# Recognition of a RelE/ParE family toxin by an antibody Fv

The surface covered by this antibody consisted of an exposed loop, the strands beside it and a small part of a helix. It belonged to a type II toxin-antitoxin system RelE/ParE family toxin.

Target sequence: MTYKLVVSDEVKKQLKKMDKHVGLMLAKDIKKRLDGLNNPRQFGKALTGQYKGLWRYRVGNYRVICDIVDNEMIILALEVGHRKEIYKR

Starting Fv: VH: QVQLVQSGAEVKKPGASVKVSCKASGYRVTISSLHWVRQAPGQGLEWVGWIQFFSGSSFYAQKFRGRVTMTRDTSISTAYMELSRLRSDDTAVYYCARFPTEGFNNEDRDAPWGRGTLVTVSS VL: QAVLTQPPSVSGAPGQRVTISCTGSSSNIGAGSSVHWYQQLPGTAPKLLIYENNNRPSGVPDRFSGSKSGTSASLAITGLQAEDEADYYCQSDDPSLNVDVFGGGTQLTVL

Modelled complex:
Amino acid sequence: MTYKLVVSDEVKKQLKKMDKHVGLMLAKDIKKRLDGLNNPRQFGKALTGQYKGLWRYRVGNYRVICDIVDNEMIILALEVGHRKEIYKR
Amino acid sequence: QVQLVQSGAEVKKPGASVKVSCKASGYRVTISSLHWVRQAPGQGLEWVGWIQFFSGSSFYAQKFRGRVTMTRDTSISTAYMELSRLRSDDTAVYYCARFPTEGFNNEDRDAPWGRGTLVTVSS
Amino acid sequence: QAVLTQPPSVSGAPGQRVTISCTGSSSNIGAGSSVHWYQQLPGTAPKLLIYENNNRPSGVPDRFSGSKSGTSASLAITGLQAEDEADYYCQSDDPSLNVDVFGGGTQLTVL
């Protein structure tokens, strides 16, 4: 039993704002890393505090914030950002 | 700046229910989690649970399971905590709050608390 | 639930240093969870004082500091001032139970 990666509209928007080559490669790397996992929590870090209930994955120099939806068998990517720029104002 | 604006004080009889609201403003509301904490008169802080604003997922402290329900309305950036079958020892100020997240930069660690909603349960 | 143990009260004279301990367990602080501290002035909501063990939010004076070791944490207040008279709470995550936990609170009296 495996989880399917689903990319939110916000992540699609973020990828399109990147340099075209970088965005395409990052999308590929996110899919390679996250799609089809059978134990997604083993490879992620549970977030705390104001992002409690969400999970973070590292994909190269980027962080991907996800919701793991067990009853749908989905990893929902909610946000992507460079390691030092995620959640900047 | 993130602000949390809570509904006004409530007076309830034992056996009733109360629903407290918490309207969030500022950035990142759509994927944040809001925590609920209560404080009975003269007592310490007691964690009630959290709700993930985006998914609607929630998790409650064991003491409150079966009596508390947390929901949200994303269209108005508002979270709710409903506590049923009230008893006198549920009298408390109920806070909503955002908590710090480990490993995030300082601007993301602005952890505001609402001003609290006094719920009084009396005969 | 007061899963983290704090002294019920501490006191100090103006200008002195006080410390407030926060003792947890292997499931929370001892599991590597960060400790946050809150100041609650009378009649107000708690306010974040220290996050991630030893970081101060903007506007918190450097006379407030925190540390963590093993299963315990400590808040230190130097140059004690009358306005520091308040209740102080520690907070940590418990990943094994998927809950957040608070200390029982410490009432600081400035003599």
């Amino acid at each position: 039993m495996t989880y399917k990666l689903v990319v939110s509209d916000e992540v699609k928007k973020q990828l399109k704002k990147m340099d075209k080559h970088v965005g395409l490669m990052l999308a590929k790397d996110i899919k390679k890393r996250l799609d089809g996992l059978n134990n997604p929590r083993q490879f992620g870090k549970a977030l705390t505090g104001q992002y409690k209930g969400l999970w973070r994955y590292r994909v190269g120099n980027y962080r991907v914030i996800c919701d793991i939806v067990d009853n749908e068998m989905i990893i929902l990517a909610l946000e992507v950002g460079h390691r030092k720029e995620i959640y900047k104002r | 700046q993130v602000q949390l604006v809570q509904s006004g004080a409530e007076v309830k009889k034992p056996g009733a229910s109360v629903k407290v609201s918490c309207k969030a403003s500022g950035y990142r509301v759509t994927i944040s989690s809001l925590h609920w904490v209560r404080q009975a008169p003269g007592q310490g802080l007691e964690w009630v649970g959290w709700i993930q604003f985006f998914s609607g997922s929630s998790f409650y402290a064991q003491k409150f399971r079966g009596r508390v329900t947390m929901t949200r309305d994303t269209s108005i950036s508002t979270a709710y905590m409903e506590l049923s079958r009230l008893r006198s020892d549920d009298t408390a100020v109920y806070y909503c709050a955002r908590f710090p997240t480990e490993g995030f930069n300082n601007e993301d660690r602005d952890a505001p608390w609402g001003r609290g909603t006094l719920v009084t349960v009396s005969s | 639930q007061a899963v983290l143990t704090q002294p019920p009260s501490v006191s100090g004279a103006p200008g002195q240093r006080v410390t407030i301990s926060c003792t947890g367990s292997s499931s929370n602080i001892g599991a590597g969870s960060s400790v946050h501290w809150y100041q609650q002035l009378p009649g107000t909501a708690p306010k974040l004082l220290i996050y991630e063990n030893n970081n101060r939010p903007s506007g918190v004076p450097d006379r407030f500091s925190g540390s963590k070791s093993g299963t315990s944490a400590s808040l230190a207040i130097t140059g004690l001032q009358a306005e520091d008279e308040a209740d102080y709470y520690c907070q940590s995550d418990d990943p094994s139970l998927n809950v957040d936990v608070f200390g029982g609170g410490t009432q600081l009296t400035v003599l």

Residues are numbered sequentially along each chain, without an antibody numbering scheme. All structures and outcomes here were computed, so they are plausible predictions that no measurement has confirmed.

In the starting design, heavy-chain Ser33, His35, Phe99 and Thr101 hydrogen-bonded to the backbone of the target loop between Thr48 and Lys52. On the strands, heavy-chain Phe54 lay against target Leu76 and Leu78, and heavy-chain Arg28 paired with target Glu79. Each mutant was built from and compared with the incumbent, the best design up to that point.

## Heavy-chain N105S

N105S, in CDR-H3, reduced predicted binding. The asparagine had only grazed target Ile86, Tyr87 and Lys88, and the serine merely brushed target Glu85. These marginal contacts did not explain the decline.

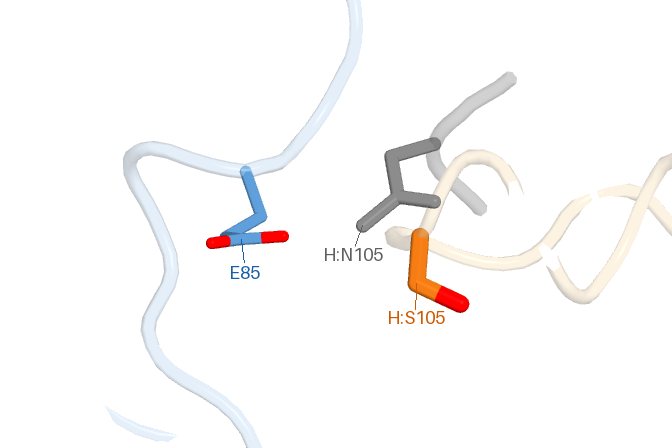
Heavy-chain N105S near target Glu85, with the old binder laid onto the new pose, the old side chain gray, the new one orange and the target residue blue. Dashes in these pictures mark polar contacts in a single prediction; some don't hold up in repeat predictions, and the text doesn't count them.

## Heavy-chain P100S and E107L

With P100S and E107L in CDR-H3, the modelled interaction became much weaker. Heavy-chain Pro100 had lightly touched target Thr48 through Gln50, while heavy-chain Glu107 had no consistent partner. The mutant could not be placed reliably. Losing proline may have loosened the CDR, but the mutations were not tested separately.

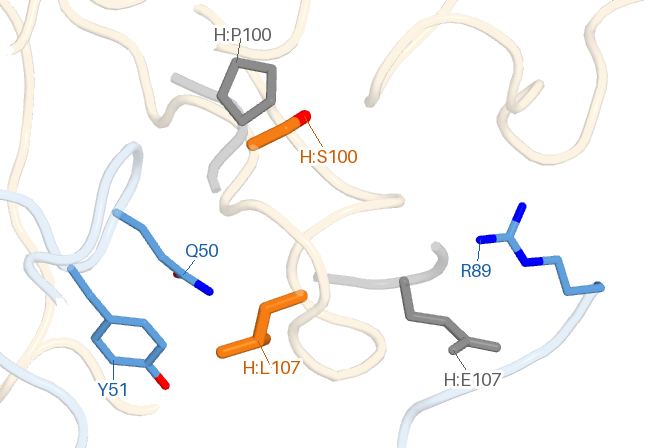
Heavy-chain P100S and E107L with target Gln50, Tyr51 and Arg89.

## Heavy-chain S33H

The CDR-H1 mutant S33H was a far poorer predicted binder. Serine had nestled against target Gln50 and Lys52, hydrogen-bonding to the backbone of both. With histidine, no dependable pose emerged, suggesting that a ring was too bulky so close to the target loop.

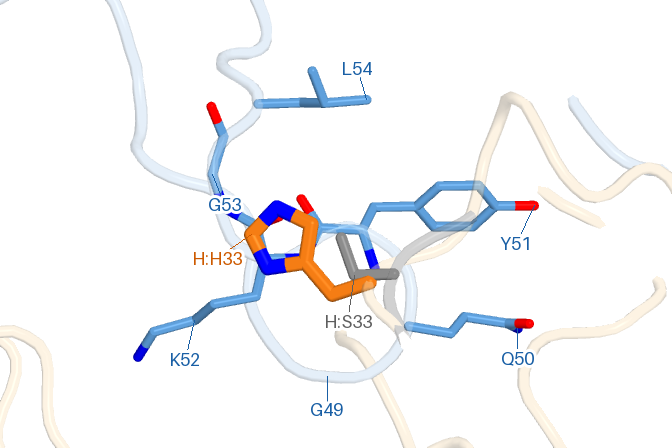
Heavy-chain S33H laid onto the earlier design's pose, beside target Gly49 through Leu54.

## Heavy-chain S32K

S32K, also in CDR-H1, improved predicted binding and gave a new incumbent. Serine had scarcely reached target Gln50, whereas lysine lay against both Gln50 and Tyr51, its long methylene chain probably covering surface that serine left open. Heavy-chain Thr101 gained a hydrogen bond to the target Tyr51 backbone, although heavy-chain Arg98 lost its bond to target Gln50.

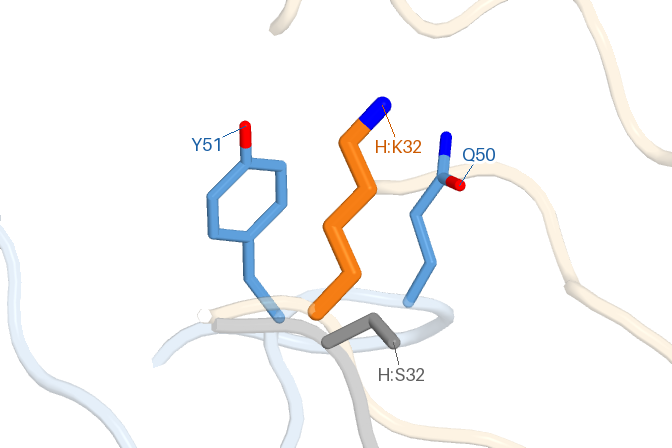
Heavy-chain S32K with target Gln50 and Tyr51.

## Heavy-chain T101N and E107W

The CDR-H3 pair T101N and E107W was predicted to bind much worse. Threonine had hydrogen-bonded to the backbone of target Thr48, Gln50 and Tyr51, but asparagine retained only packing against Tyr51. The glutamate, which in this incumbent formed a salt bridge with target Lys84, gave way to a tryptophan that just skimmed target Arg89. Either loss could have mattered.

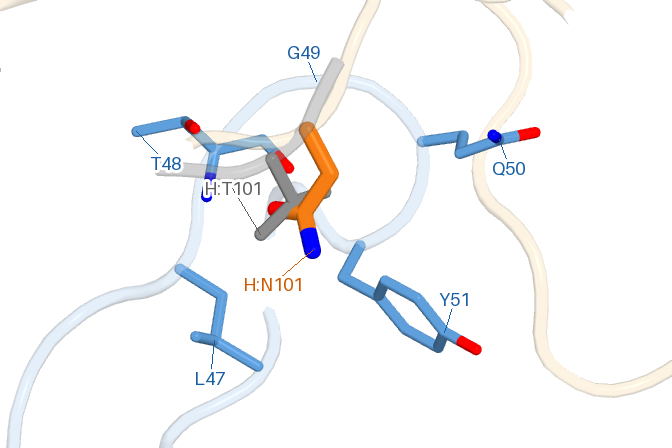
Heavy-chain T101N with target Leu47 through Tyr51.

## Heavy-chain Q52R and S55L

Combining Q52R and S55L in CDR-H2 sharply reduced predicted binding. Arginine kept glutamine's contact with target Leu54, adding a hydrogen bond to the target Lys52 backbone and a salt bridge with target Asp67. Leucine, like serine before it, hardly engaged the target. Elsewhere, heavy-chain Thr101 lost its bond to target Tyr51 and heavy-chain Phe104 left target Arg63, so the local gains may have cost CDR-H3 some of its fit.

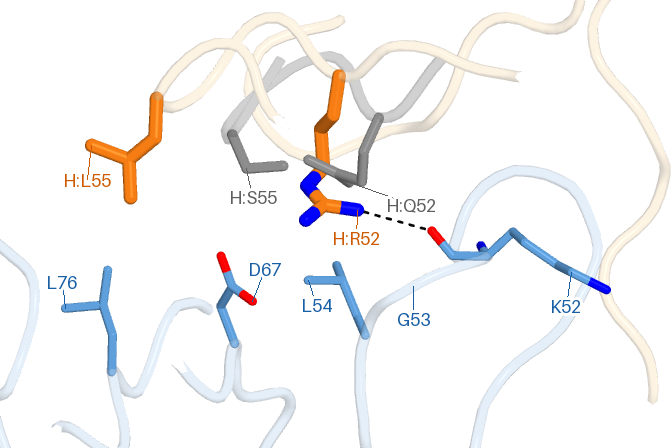
Heavy-chain Q52R and S55L with target Lys52, Leu54, Asp67 and Leu76.

## Heavy-chain K32H and Q52N

The modelled interaction weakened with K32H and Q52N. Histidine preserved lysine's packing and hydrogen-bonded to target Tyr51, but the shorter asparagine largely withdrew from target Leu54. Heavy-chain Phe104 also lost its contact with target Leu47. Poorer packing was a plausible cause, though neither mutation could be singled out.

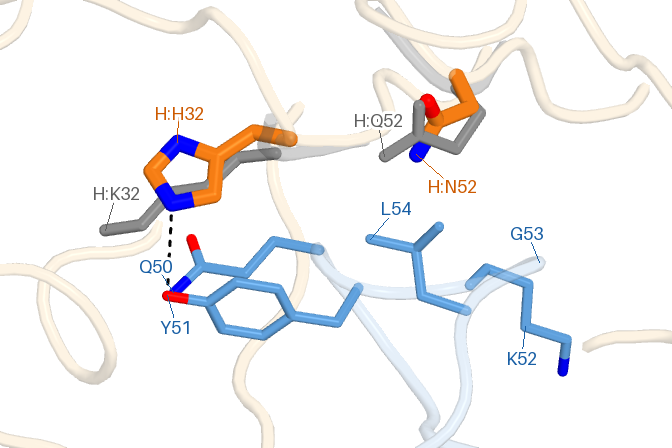
Heavy-chain K32H and Q52N with target Gln50 through Leu54.

## Heavy-chain S33E and T101D, light-chain N98E

Heavy-chain S33E and T101D, together with light-chain N98E, made a much poorer predicted binder. The serine and threonine had bonded to the target loop's backbone, while the CDR-L3 asparagine had only brushed target Lys52. The mutant had no trustworthy pose. Carboxylates are costly to bury and cannot donate hydrogen bonds as hydroxyls do, which may have contributed.

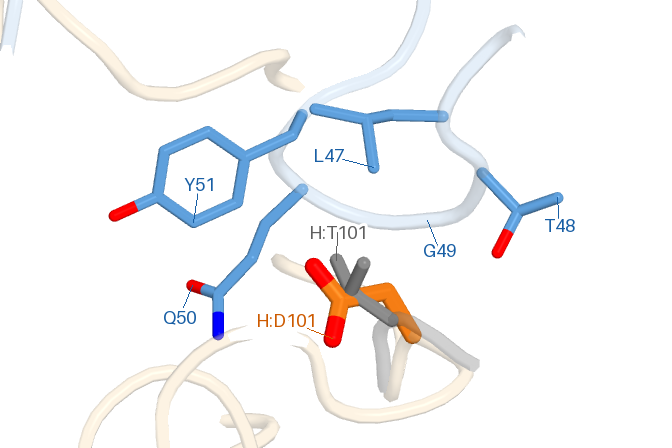
Heavy-chain T101D laid onto the earlier design's pose, beside target Leu47 through Tyr51.

## Heavy-chain S55N and D110N

The mutant carrying S55N and D110N was predicted to bind better and became the incumbent. In CDR-H2, serine had hardly reached target Asp67, whereas asparagine packed against it and formed a hydrogen bond, an amide being a natural donor to a carboxylate. In CDR-H3, heavy-chain Asn110 bonded through its backbone to target Gln50, which aspartate had only grazed. Light-chain Asp93 lost its salt bridge with target Lys52, a cost the pair apparently outweighed.

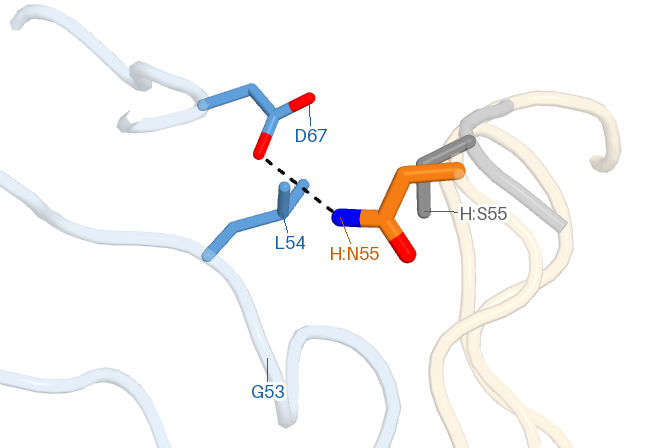
Heavy-chain S55N with target Gly53, Leu54 and Asp67.

## Heavy-chain Q52N, T101V and N110L

Predicted binding fell with Q52N, T101V and N110L. Heavy-chain Asn52 traded packing on target Gly53 and Leu54 for a bond to the target Lys52 backbone, and heavy-chain Leu110 kept the backbone bond to target Gln50. Valine, shaped like threonine but lacking its hydroxyl, still touched target Tyr51 but lost the bonds to target Thr48 and Gln50. That loss probably contributed, although it was not isolated.

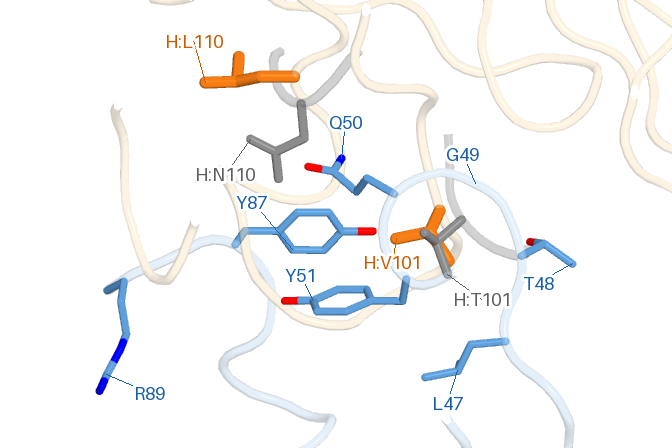
Heavy-chain T101V and N110L with target Leu47 through Tyr51, Tyr87 and Arg89.

## Heavy-chain S33A, R98L and R109A

S33A, R98L and R109A strengthened the modelled interaction and were all carried forward. Heavy-chain Ala33 gave up serine's bond to target Lys52 but kept its packing and the backbone bond to target Gln50. In CDR-H3, heavy-chain Leu98 rested on Gln50 without arginine's hydrogen bond, and R109A removed a glancing contact with the like-charged target Arg89.

Meanwhile, heavy-chain Lys32 gained hydrogen bonds to target Gln50 and Tyr51, and heavy-chain Gln52 bonded to the target Lys52 backbone. The smaller side chains may together have let these neighbours settle more favorably.

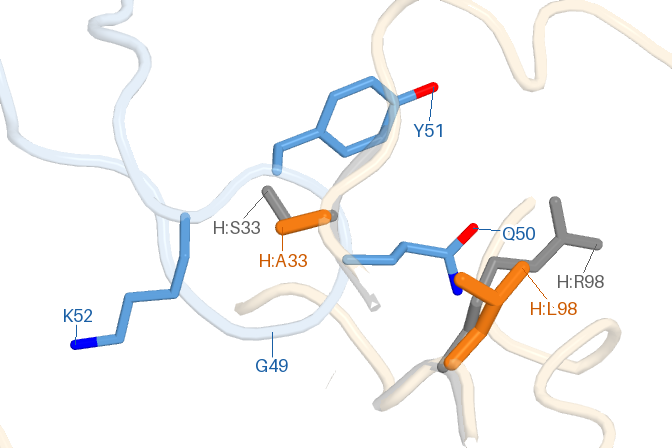
Heavy-chain S33A and R98L with target Gly49 through Lys52.

## Heavy-chain L98W

L98W yielded a poorer predicted binder. Tryptophan lay against target Gln50 as leucine had, but heavy-chain Lys32 lost its bonds to target Gln50 and Tyr51, and heavy-chain Ala33 lost its packing on Gln50. The large indole seemingly disturbed CDR-H1, and a new salt bridge between heavy-chain Glu102 and target Lys45 did not compensate.

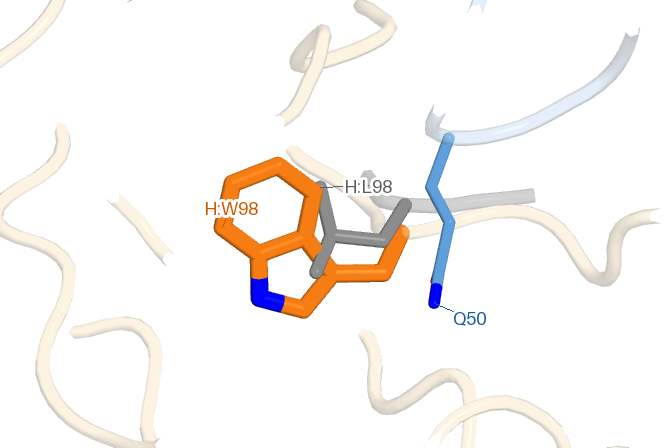
Heavy-chain L98W with target Gln50.

## Heavy-chain N55H

N55H left predicted binding essentially unchanged, so the incumbent retained asparagine. Both residues bonded to the target Gly53 backbone and rested against target Asp67. Histidine lost the hydrogen bond to Asp67 but added packing on Gly53, apparently an even exchange.

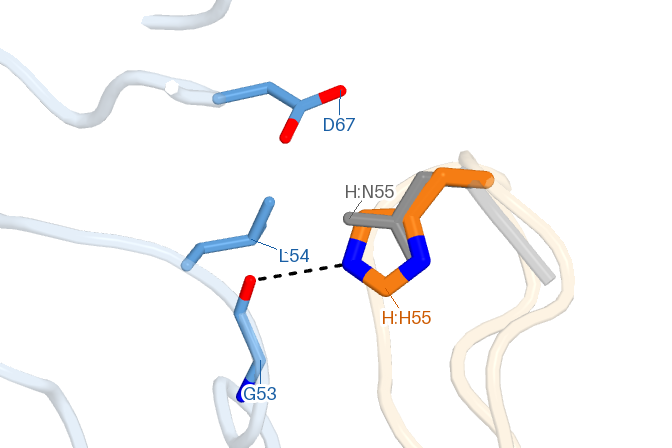
Heavy-chain N55H with target Gly53, Leu54 and Asp67.

## Heavy-chain K32S, N55R and A109G

Together, K32S, N55R and A109G greatly reduced predicted binding. The return to serine removed lysine's packing and hydrogen bonds at target Gln50 and Tyr51. Arginine formed a salt bridge with target Asp67 and reached target Val69, but lacked asparagine's bond to target Gly53, and heavy-chain Gln52 lost its hold on the loop. Neither alanine nor glycine made a lasting contact. A looser grip on the loop probably outweighed the new charge pairing.

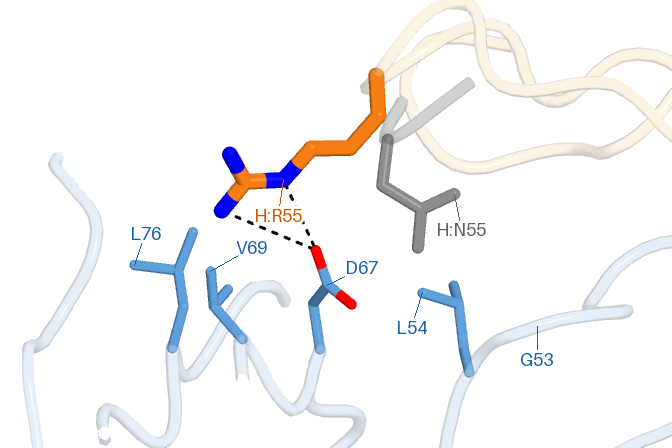
Heavy-chain N55R with target Gly53, Leu54, Asp67, Val69 and Leu76.

## Heavy-chain A33S and Q52K

The mutant with A33S and Q52K was predicted to bind far worse. Serine regained its bond to the target Lys52 backbone but lost packing on target Gln50. The new lysine bonded to target Gly53 in place of Lys52 and formed a salt bridge with target Asp67. Heavy-chain Lys32, however, stopped packing against target Gln50 and Tyr51, suggesting a poorer fit around the loop.

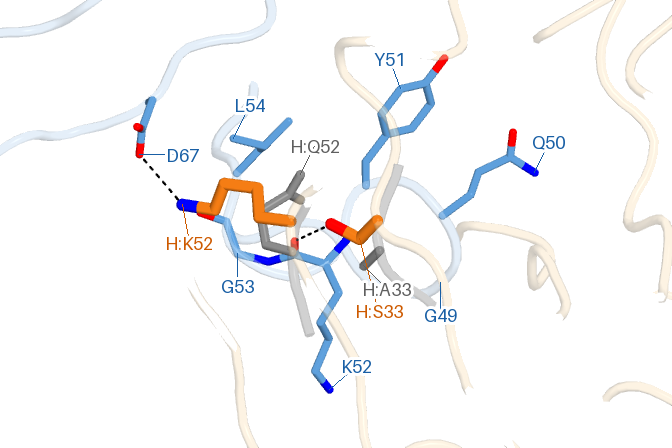
Heavy-chain A33S and Q52K with target Gly49 through Leu54 and Asp67.

## The resulting design and the target's preferences

The best design combined heavy-chain S32K, S33A, S55N, R98L, R109A and D110N. It was a far better predicted binder than the start, with a confidently modelled interface.

Final Fv: VH: QVQLVQSGAEVKKPGASVKVSCKASGYRVTIKALHWVRQAPGQGLEWVGWIQFFNGSSFYAQKFRGRVTMTRDTSISTAYMELSRLRSDDTAVYYCALFPTEGFNNEDANAPWGRGTLVTVSS VL: QAVLTQPPSVSGAPGQRVTISCTGSSSNIGAGSSVHWYQQLPGTAPKLLIYENNNRPSGVPDRFSGSKSGTSASLAITGLQAEDEADYYCQSDDPSLNVDVFGGGTQLTVL

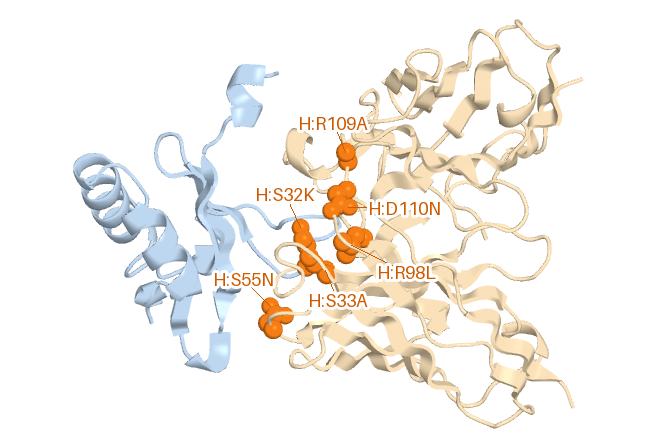
The whole final complex, with the target pale blue, the binder pale orange and the side chains that differ from the start as orange spheres.

The predictions favored a close, hydrogen-bonded fit around target Thr48 through Leu54, centred on Gln50 and Tyr51. On the heavy chain, this meant a long lysine at position 32, a small residue at 33 and leucine over tryptophan at 98. They also favored threonine at 101 and glutamine at 52, although those were only replaced alongside other mutations. Asparagine or histidine at 55 suited target Gly53 and Asp67, while position 110 bonded through its backbone. Around this core, heavy-chain Ile31, Trp50, Phe54, Phe99 and Phe104 supplied nonpolar packing and Arg28 complemented target Glu79, though none was varied.

The predictions disfavored bulky rings at heavy-chain positions 33 and 98, along with combinations that removed heavy-chain Pro100 or put carboxylates at positions facing the loop's backbone. Every mutant that reached target Asp67 with arginine or lysine was predicted to bind much worse, so an added salt bridge appeared to be no substitute for the fit around the loop.